User: An arginine, with its long, positively charged side chain, stands out on a helix of this target, an AraC/XylS-type helix-turn-helix protein from Oceanicoccus sagamiensis. The starting design is a 68-residue minibinder.

Target sequence: MLFFIYQKITMTPMTYQQKVKSAIGSTLDFNSLPSQEAVARQLHMSARTLTRRLRAENTSFKQVLDLYIEQMIMPLIDDCQYGIEDVARRSGYATKESFTHAFYRWKGVTPTEYRRRIMLAATG

Starting binder: SKEREIDIEIYKENIRLFSKKAERYRDEIKEVERSGGSKKSYDLILYFLNVTLKDKSPVEQPLALAEQ

A model of the two together, with the target as the first chain:
């Protein structure tokens, strides 16, 4: 709590994770995931330098990208009015299979099973 | 300082890229219209646009990052 509030008050410099997250948002479109090379170029550094900077923060480009996509997608999955396939098509993953594999990394179950569990919890 | 100048350049580039993304999203909306798109298709497009714009929180507002 205190460290979180302190950071918010002091306006500390952005971490490389935060810079990468912002750059992912800028470059992401419906058809493809941004590459580390493209994001690094936007941040005016080489992909190798970005790897080192993220490793110093105990993460990687792949982990930051996974988390970004998860946070973007999950509200749509939790809201059952959108088809899983429609959401997956706009996630940047090239195939339904790639999306399902990523989702399994995030939640430990398939998107279909995840929604089944939501529906059961909602009905009681 | 040099760190702040680099951060400012990153924000400028992000603004330019977001402007280009908005143009791309306009083209996607036209494609959905041509194919007889539903309200849900438009809602998904707008959701993805809004989410990617919200990740532009400046360093001077770190509270906004926690609420995304």
């Amino acid at each position: 709590m205190l460290f979180f509030i302190y950071q918010k008050i002091t306006m500390t410099p952005m971490t490389y994770q935060q810079k990468v997250k912002s750059a992912i948002g800028s470059t992401l479109d419906f058809n493809s995931l941004p590459s580390q090379e493209a994001v690094a170029r936007q941040l005016h550094m080489s992909a190798r330098t970005l790897t080192r900077r993220l490793r110093a923060e105990n993460t990687s480009f792949k982990q930051v990208l996974d988390l970004y996509i998860e946070q973007m997608i999950m509200p749509l999955i939790d809201d059952c009015q959108y088809g899983i396939e429609d959401v997956a098509r706009r996630s940047g993953y090239a195939t339904k299979e790639s999306f399902t594999h990523a989702f399994y990394r995030w939640k430990g179950v398939t998107p279909t099973e995840y929604r089944r569990r939501i529906m059961l919890a909602a009905t009681g | 300082s040099k760190e702040r100048e680099i951060d400012i350049e990153i924000y400028k580039e992000n603004i330019r890229l977001f402007s280009k993304k908005a143009e791309r999203y306009r083209d996607e909306i036209k494609e959905v219209e041509r194919s007889g798109g539903s309200k849900k298709s438009y809602d998904l497009i707008l959701y993805f646009l809004n989410v990617t714009l919200k990740d532009k929180s400046p360093v001077e507002q770190p509270l906004a990052l926690a609420e995304q």

How should I read the trials?

Model: Structures and binding effects alike are model predictions, so experiments might show something different. Each trial alters the current lead and is compared with it. The starting design has no reliably predicted position on the target.

User: How does T52Y/D55Y, in the binder's second helix, alter the interaction?

Model: It is predicted to weaken it. Two bulky aromatic rings replace small polar side chains, removing a negative charge. Neither version docks convincingly, so no contact explains the decline.

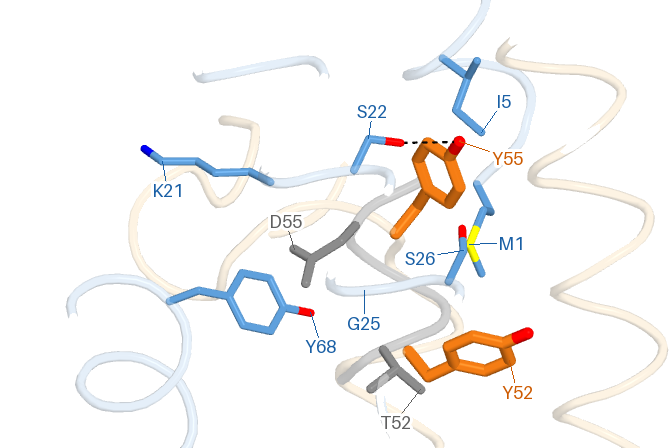
T52Y/D55Y near target Ser22, Ser26 and Tyr68, with old side chains gray, new ones orange and target residues blue. Each close-up shows one of several predicted models, with close polar atoms joined by dashes; only those that persist from model to model count as bonds in the text.

User: Would R24Y, in the first helix, be a gain or a loss?

Model: A predicted loss. Tyrosine gives up arginine's positive charge and flexible reach, though with the docking unresolved, no lost partner can be identified.

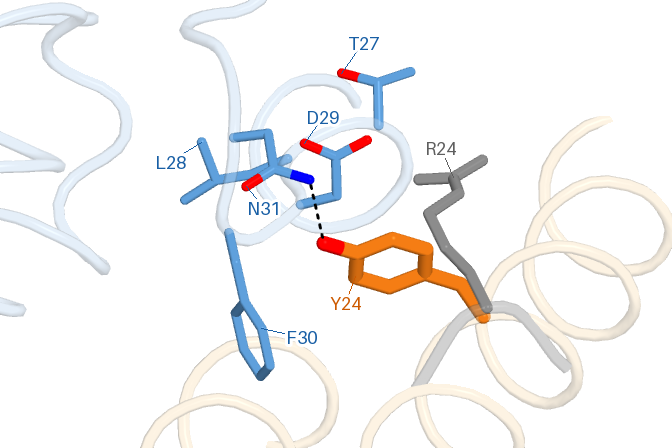
R24Y with target Leu28, Asp29 and Phe30.

User: Should E9A, also in the first helix, count as a gain-of-binding variant?

Model: No, predicted binding is about the same. Trimming an acidic side chain to a methyl group leaves the placement uncertain, and the change is not kept.

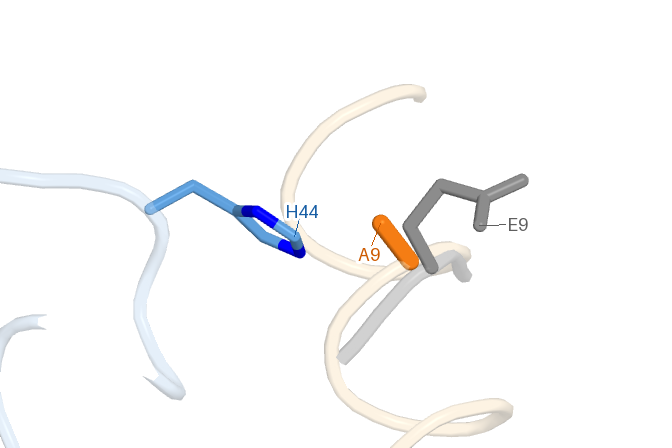
E9A with target His44.

User: True or false: K56F, in the second helix, would cost some binding.

Model: False; modelled binding is roughly unchanged. A hydrophobic ring in place of a charged lysine yields no dependable interface, so the starting design remains the current lead.

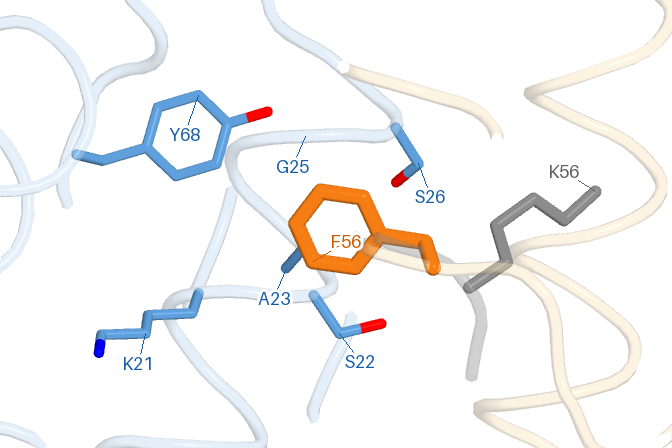
K56F with target Ser22, Ser26 and Tyr68.

User: If we introduce R24Y/E28K, should we expect improvement?

Model: No, expect a decline. The first helix loses a positive charge at one position and turns from negative to positive at another, still without a clear binding mode. R24Y is unfavorable alone, so the charge reversal cannot be judged separately.

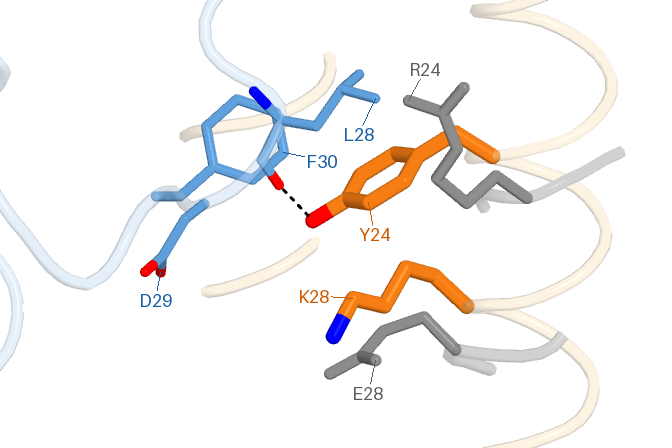
R24Y/E28K, old binder overlaid on the new pose, with target Leu28, Asp29 and Phe30.

User: Which binds more strongly, Y11D/L63M or the current lead?

Model: The current lead, by prediction. An aromatic ring in the first helix becomes a short acid, and a leucine in the second becomes a more flexible methionine. There are no trustworthy contacts to tell their effects apart.

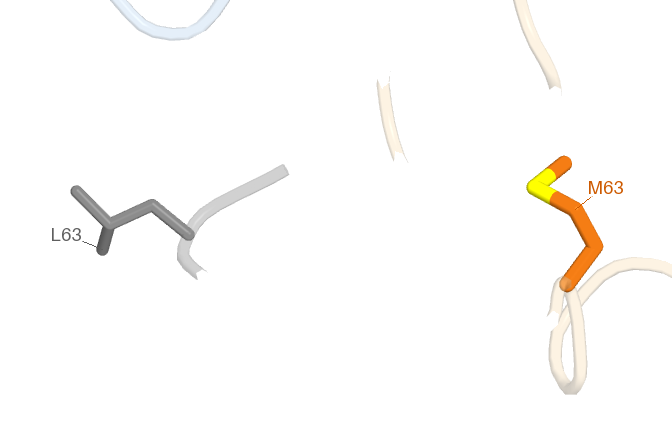
L63M, old binder overlaid on the new pose, with no target residue near enough to draw.

User: What does K21A/F48Q do to the interaction?

Model: The computed interaction is diminished. The first helix loses a long amine-tipped side chain, and the second trades a hydrophobic ring for a polar amide. Either could matter, but the complex remains unresolved.

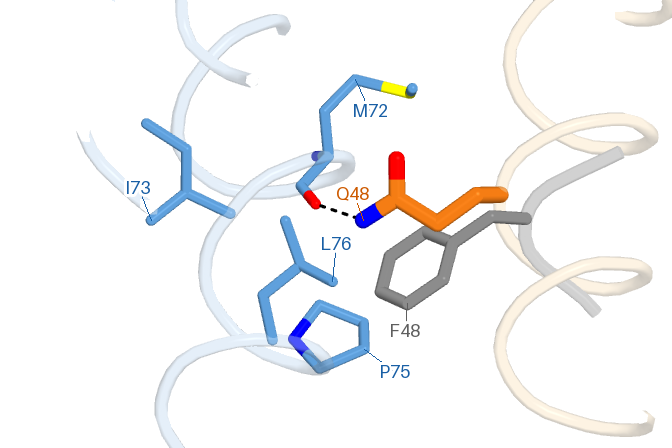
F48Q, old binder overlaid on the new pose, with target Met72, Pro75 and Leu76.

User: Is Y47E, in the second helix, a gain or a loss?

Model: A loss, as modelled. Glutamate replaces a flat ring with a charge that is costly to bury. That is only a possible reason, since neither version has a settled position.

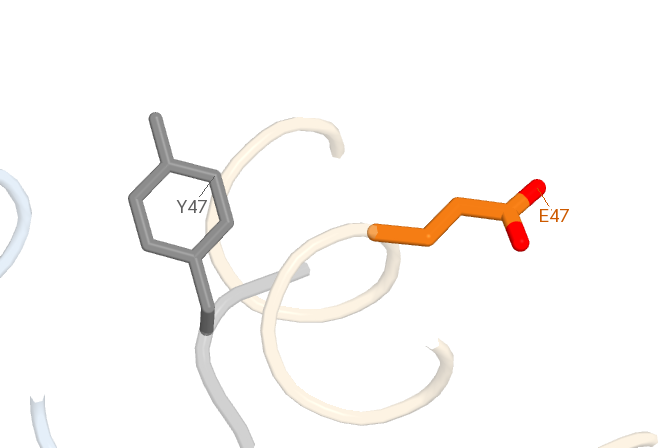
Y47E, old binder overlaid on the new pose, with no target residue near enough to draw.

User: Does K21Q, in the first helix, qualify as a gain of binding?

Model: No, it is predicted to lose binding. Glutamine can still donate hydrogen bonds but is shorter and neutral. Lysine's reach or charge may matter, though no reliable contact shows this.

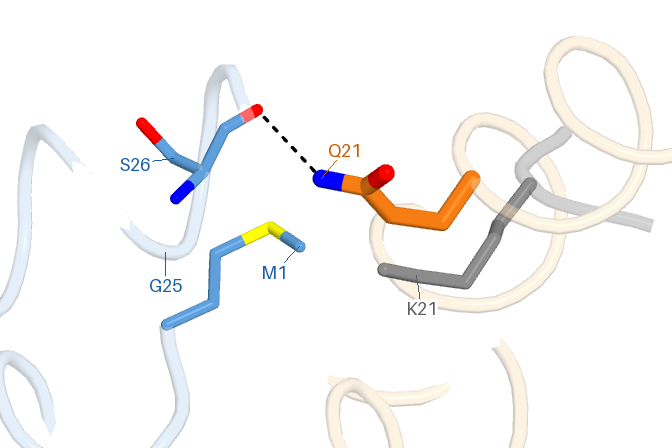
K21Q with target Gly25 and Ser26.

User: True or false: E28A, on the same helix, would cost some binding.

Model: True, in the prediction. Alanine suits a helix but cannot form a salt bridge as glutamate can. The docking stays too uncertain to confirm that explanation.

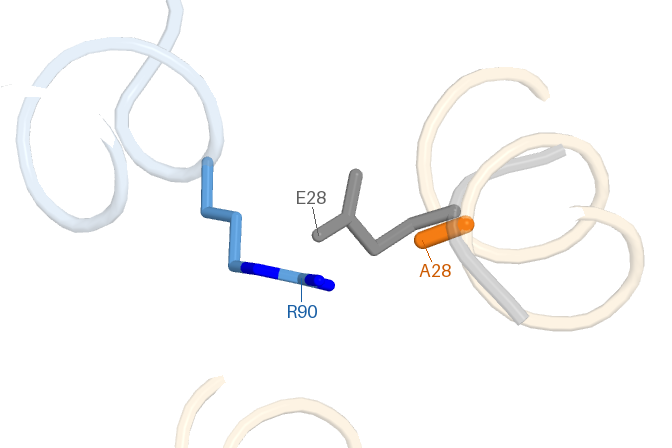
E28A with target Arg90.

User: Should we expect L44K, in the second helix, to improve the binder?

Model: No, a decline is expected. A charge replaces a hydrophobic side chain, which could disturb packing within the binder or against the target. The unsettled structures cannot say which.

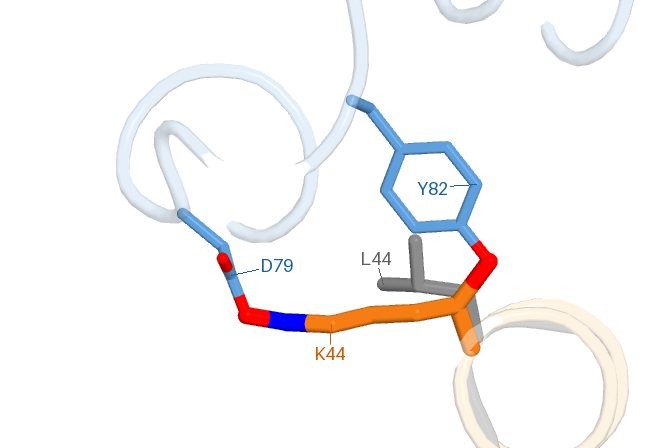
L44K with target Asp79 and Tyr82.

User: How does K21H/R24Y rank against the current lead?

Model: The current lead, still the starting design, is predicted to bind more strongly. Two long, positive side chains on the first helix become rings, with no convincing docking. Because R24Y is included, the histidine's own effect is unknown.

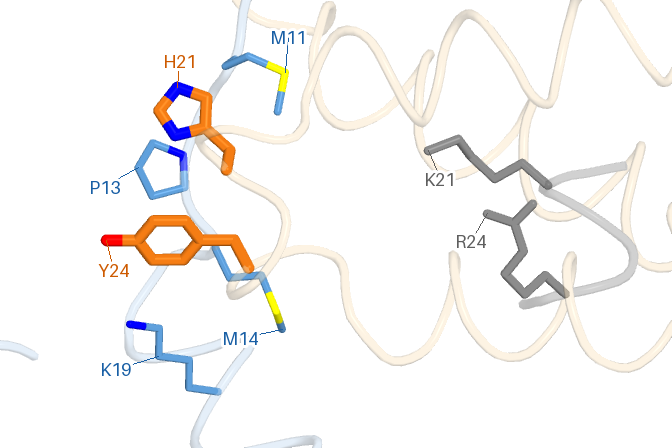
K21H/R24Y, old binder overlaid on the new pose, with target Met11, Pro13, Met14 and Lys19.

User: How does I45L, in the second helix, alter the interaction?

Model: The predicted interaction is greatly enhanced, and this variant becomes the current lead. The binder now takes a well-defined position, yet its Leu45 only grazes target Arg90, too little to explain the gain. Leucine branches farther from the backbone than isoleucine and favors helices more, so it may help the binder present its other side chains.

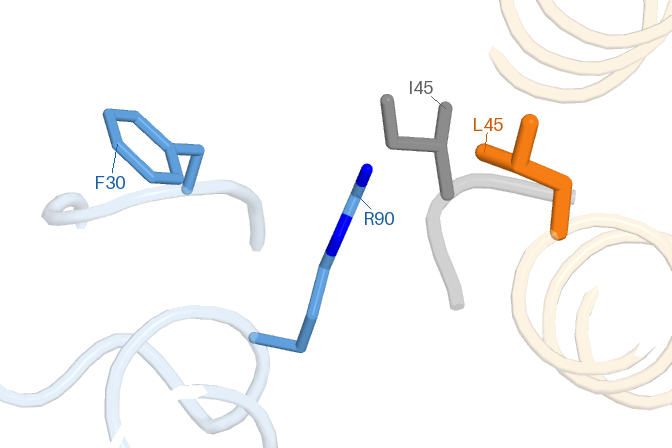
I45L with target Phe30 and Arg90.

User: Would N14Q/L45V, with one change in each helix, be a gain or a loss?

Model: A large predicted loss, and the defined docking disappears. In the current lead, binder Asn14 rests against target Ser22 and hydrogen-bonds to Ser26; glutamine may be too long for that fit. Valine, like isoleucine, branches next to the backbone and may undo leucine's benefit. Either change could be responsible.

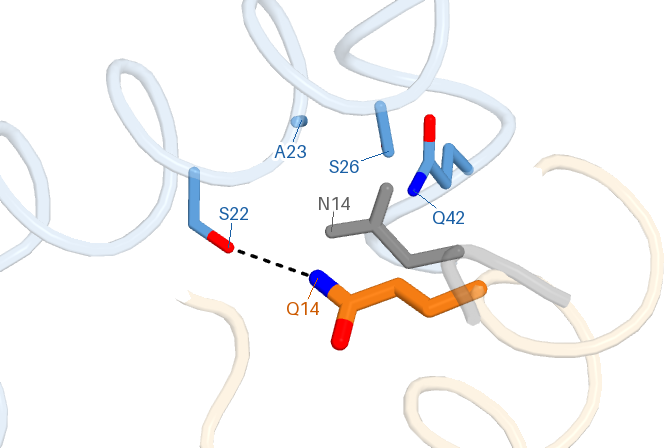
N14Q with target Ser22, Ser26 and Gln42.

User: Should K21I/E28W, in the first helix, be considered a gain-of-binding variant?

Model: No, predicted binding falls sharply. In the current lead, binder Lys21 hydrogen-bonds to the backbone of target Gly25 and Leu28, while binder Glu28 forms a salt bridge with target Arg90. Isoleucine and tryptophan cannot reproduce these interactions, and the variant has no reliable placement. Their shares are inseparable here, although K21Q and E28A each set back the starting design.

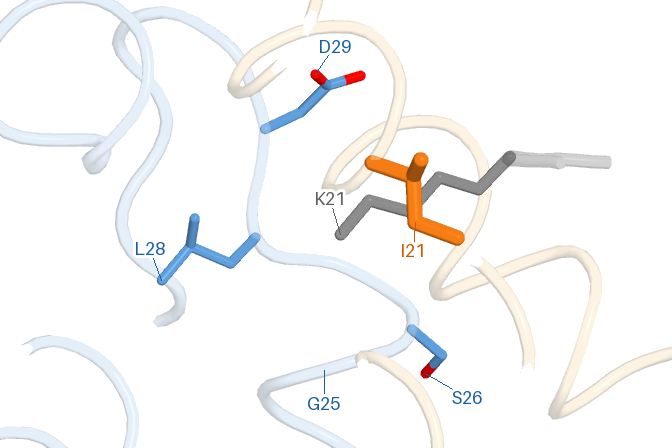
K21I, variant overlaid on the earlier pose, with target Gly25, Leu28 and Asp29.

User: True or false: Y47H/P62Q, in the second helix, would cost some binding.

Model: False; it gains predicted binding, and both changes carry forward into the current lead. Binder His47 does what tyrosine does, hydrogen-bonding to the backbone of target Met72 and lying against Pro75 and Leu76. Binder Pro62 has no consistent contact, whereas Gln62 hydrogen-bonds to the backbone of target Thr12 and packs against Met14. That added grip is a plausible reason, as is removing a proline from a helix, but neither change is tested alone.

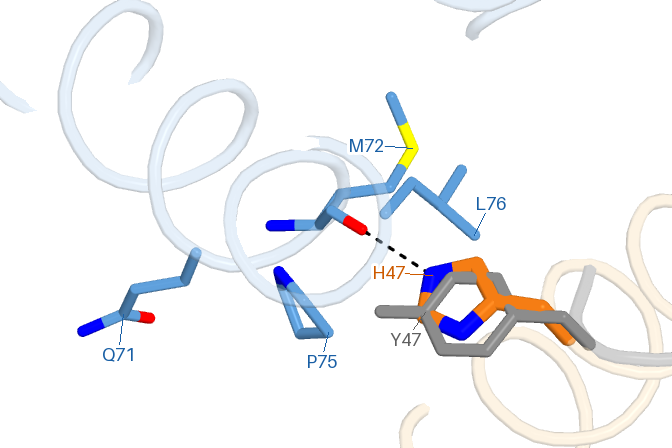
Y47H with target Met72, Pro75 and Leu76.

User: If we introduce N14L, in the first helix, should we expect improvement?

Model: No, expect a steep decline. Leucine is close to asparagine in size but cannot make its hydrogen bond to target Ser26, and the binder no longer docks convincingly. Together with the glutamine variant, this suggests that the position needs both polarity and a short reach.

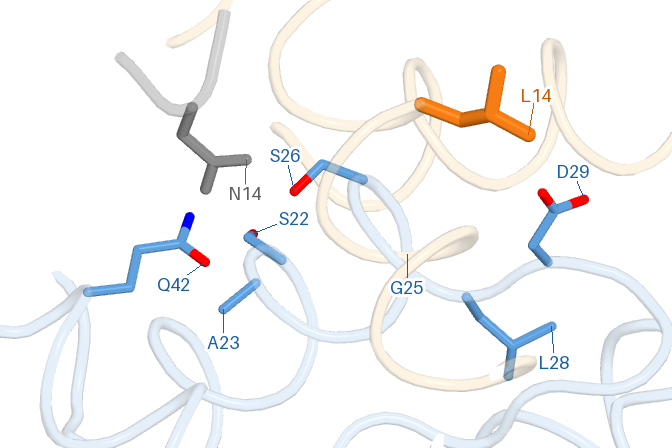
N14L, variant overlaid on the earlier pose, with target Ser22, Ser26 and Gln42.

User: Which design is best overall, and what does this target want from a binder?

Model: The best is I45L/Y47H/P62Q, with a confidently modelled interface and far better predicted binding than the start.

Final binder: SKEREIDIEIYKENIRLFSKKAERYRDEIKEVERSGGSKKSYDLLLHFLNVTLKDKSPVEQQLALAEQ

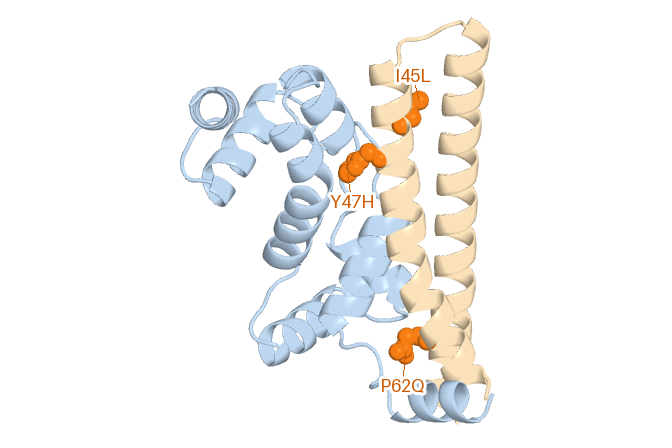
The whole final complex, with the target pale blue, the binder pale orange and side chains that differ from the start as orange spheres.

On the binder's first helix, the predictions favor precisely placed polar groups: the short amide of Asn14 at target Ser26, and the long amine of Lys21 at the backbone of target Gly25 and Leu28. Charges are complementary, with binder Asp7, Arg24 and Glu28 pairing with target Lys19, Asp29 and Arg90, respectively. Binder Ile6, Glu9 and Ile10 gather around target His44, and binder Phe18 covers target Ser22, Gly25 and Ser26.

On the second helix, they favor hydrophobic packing edged by hydrogen bonds. Binder Leu44 meets target Leu76 and Tyr82, and binder Phe48 meets target Met72, Leu76 and Arg90. Position 47 suits a ring that can donate a hydrogen bond, and position 45 prefers leucine despite its marginal contact. Binder Lys40, Asp55 and Gln62 add hydrogen bonds to target Gln81, Tyr68 and Thr12, respectively.

The predictions argue against hydrophobic replacements for the binder's polar anchors, removing its paired charges, or putting charges at positions 44 and 47. The evidence is firmest for Asn14 and Leu45, each isolated in a trial with a defined complex on one side of the comparison; the other warnings rest on combined changes or uncertain docking.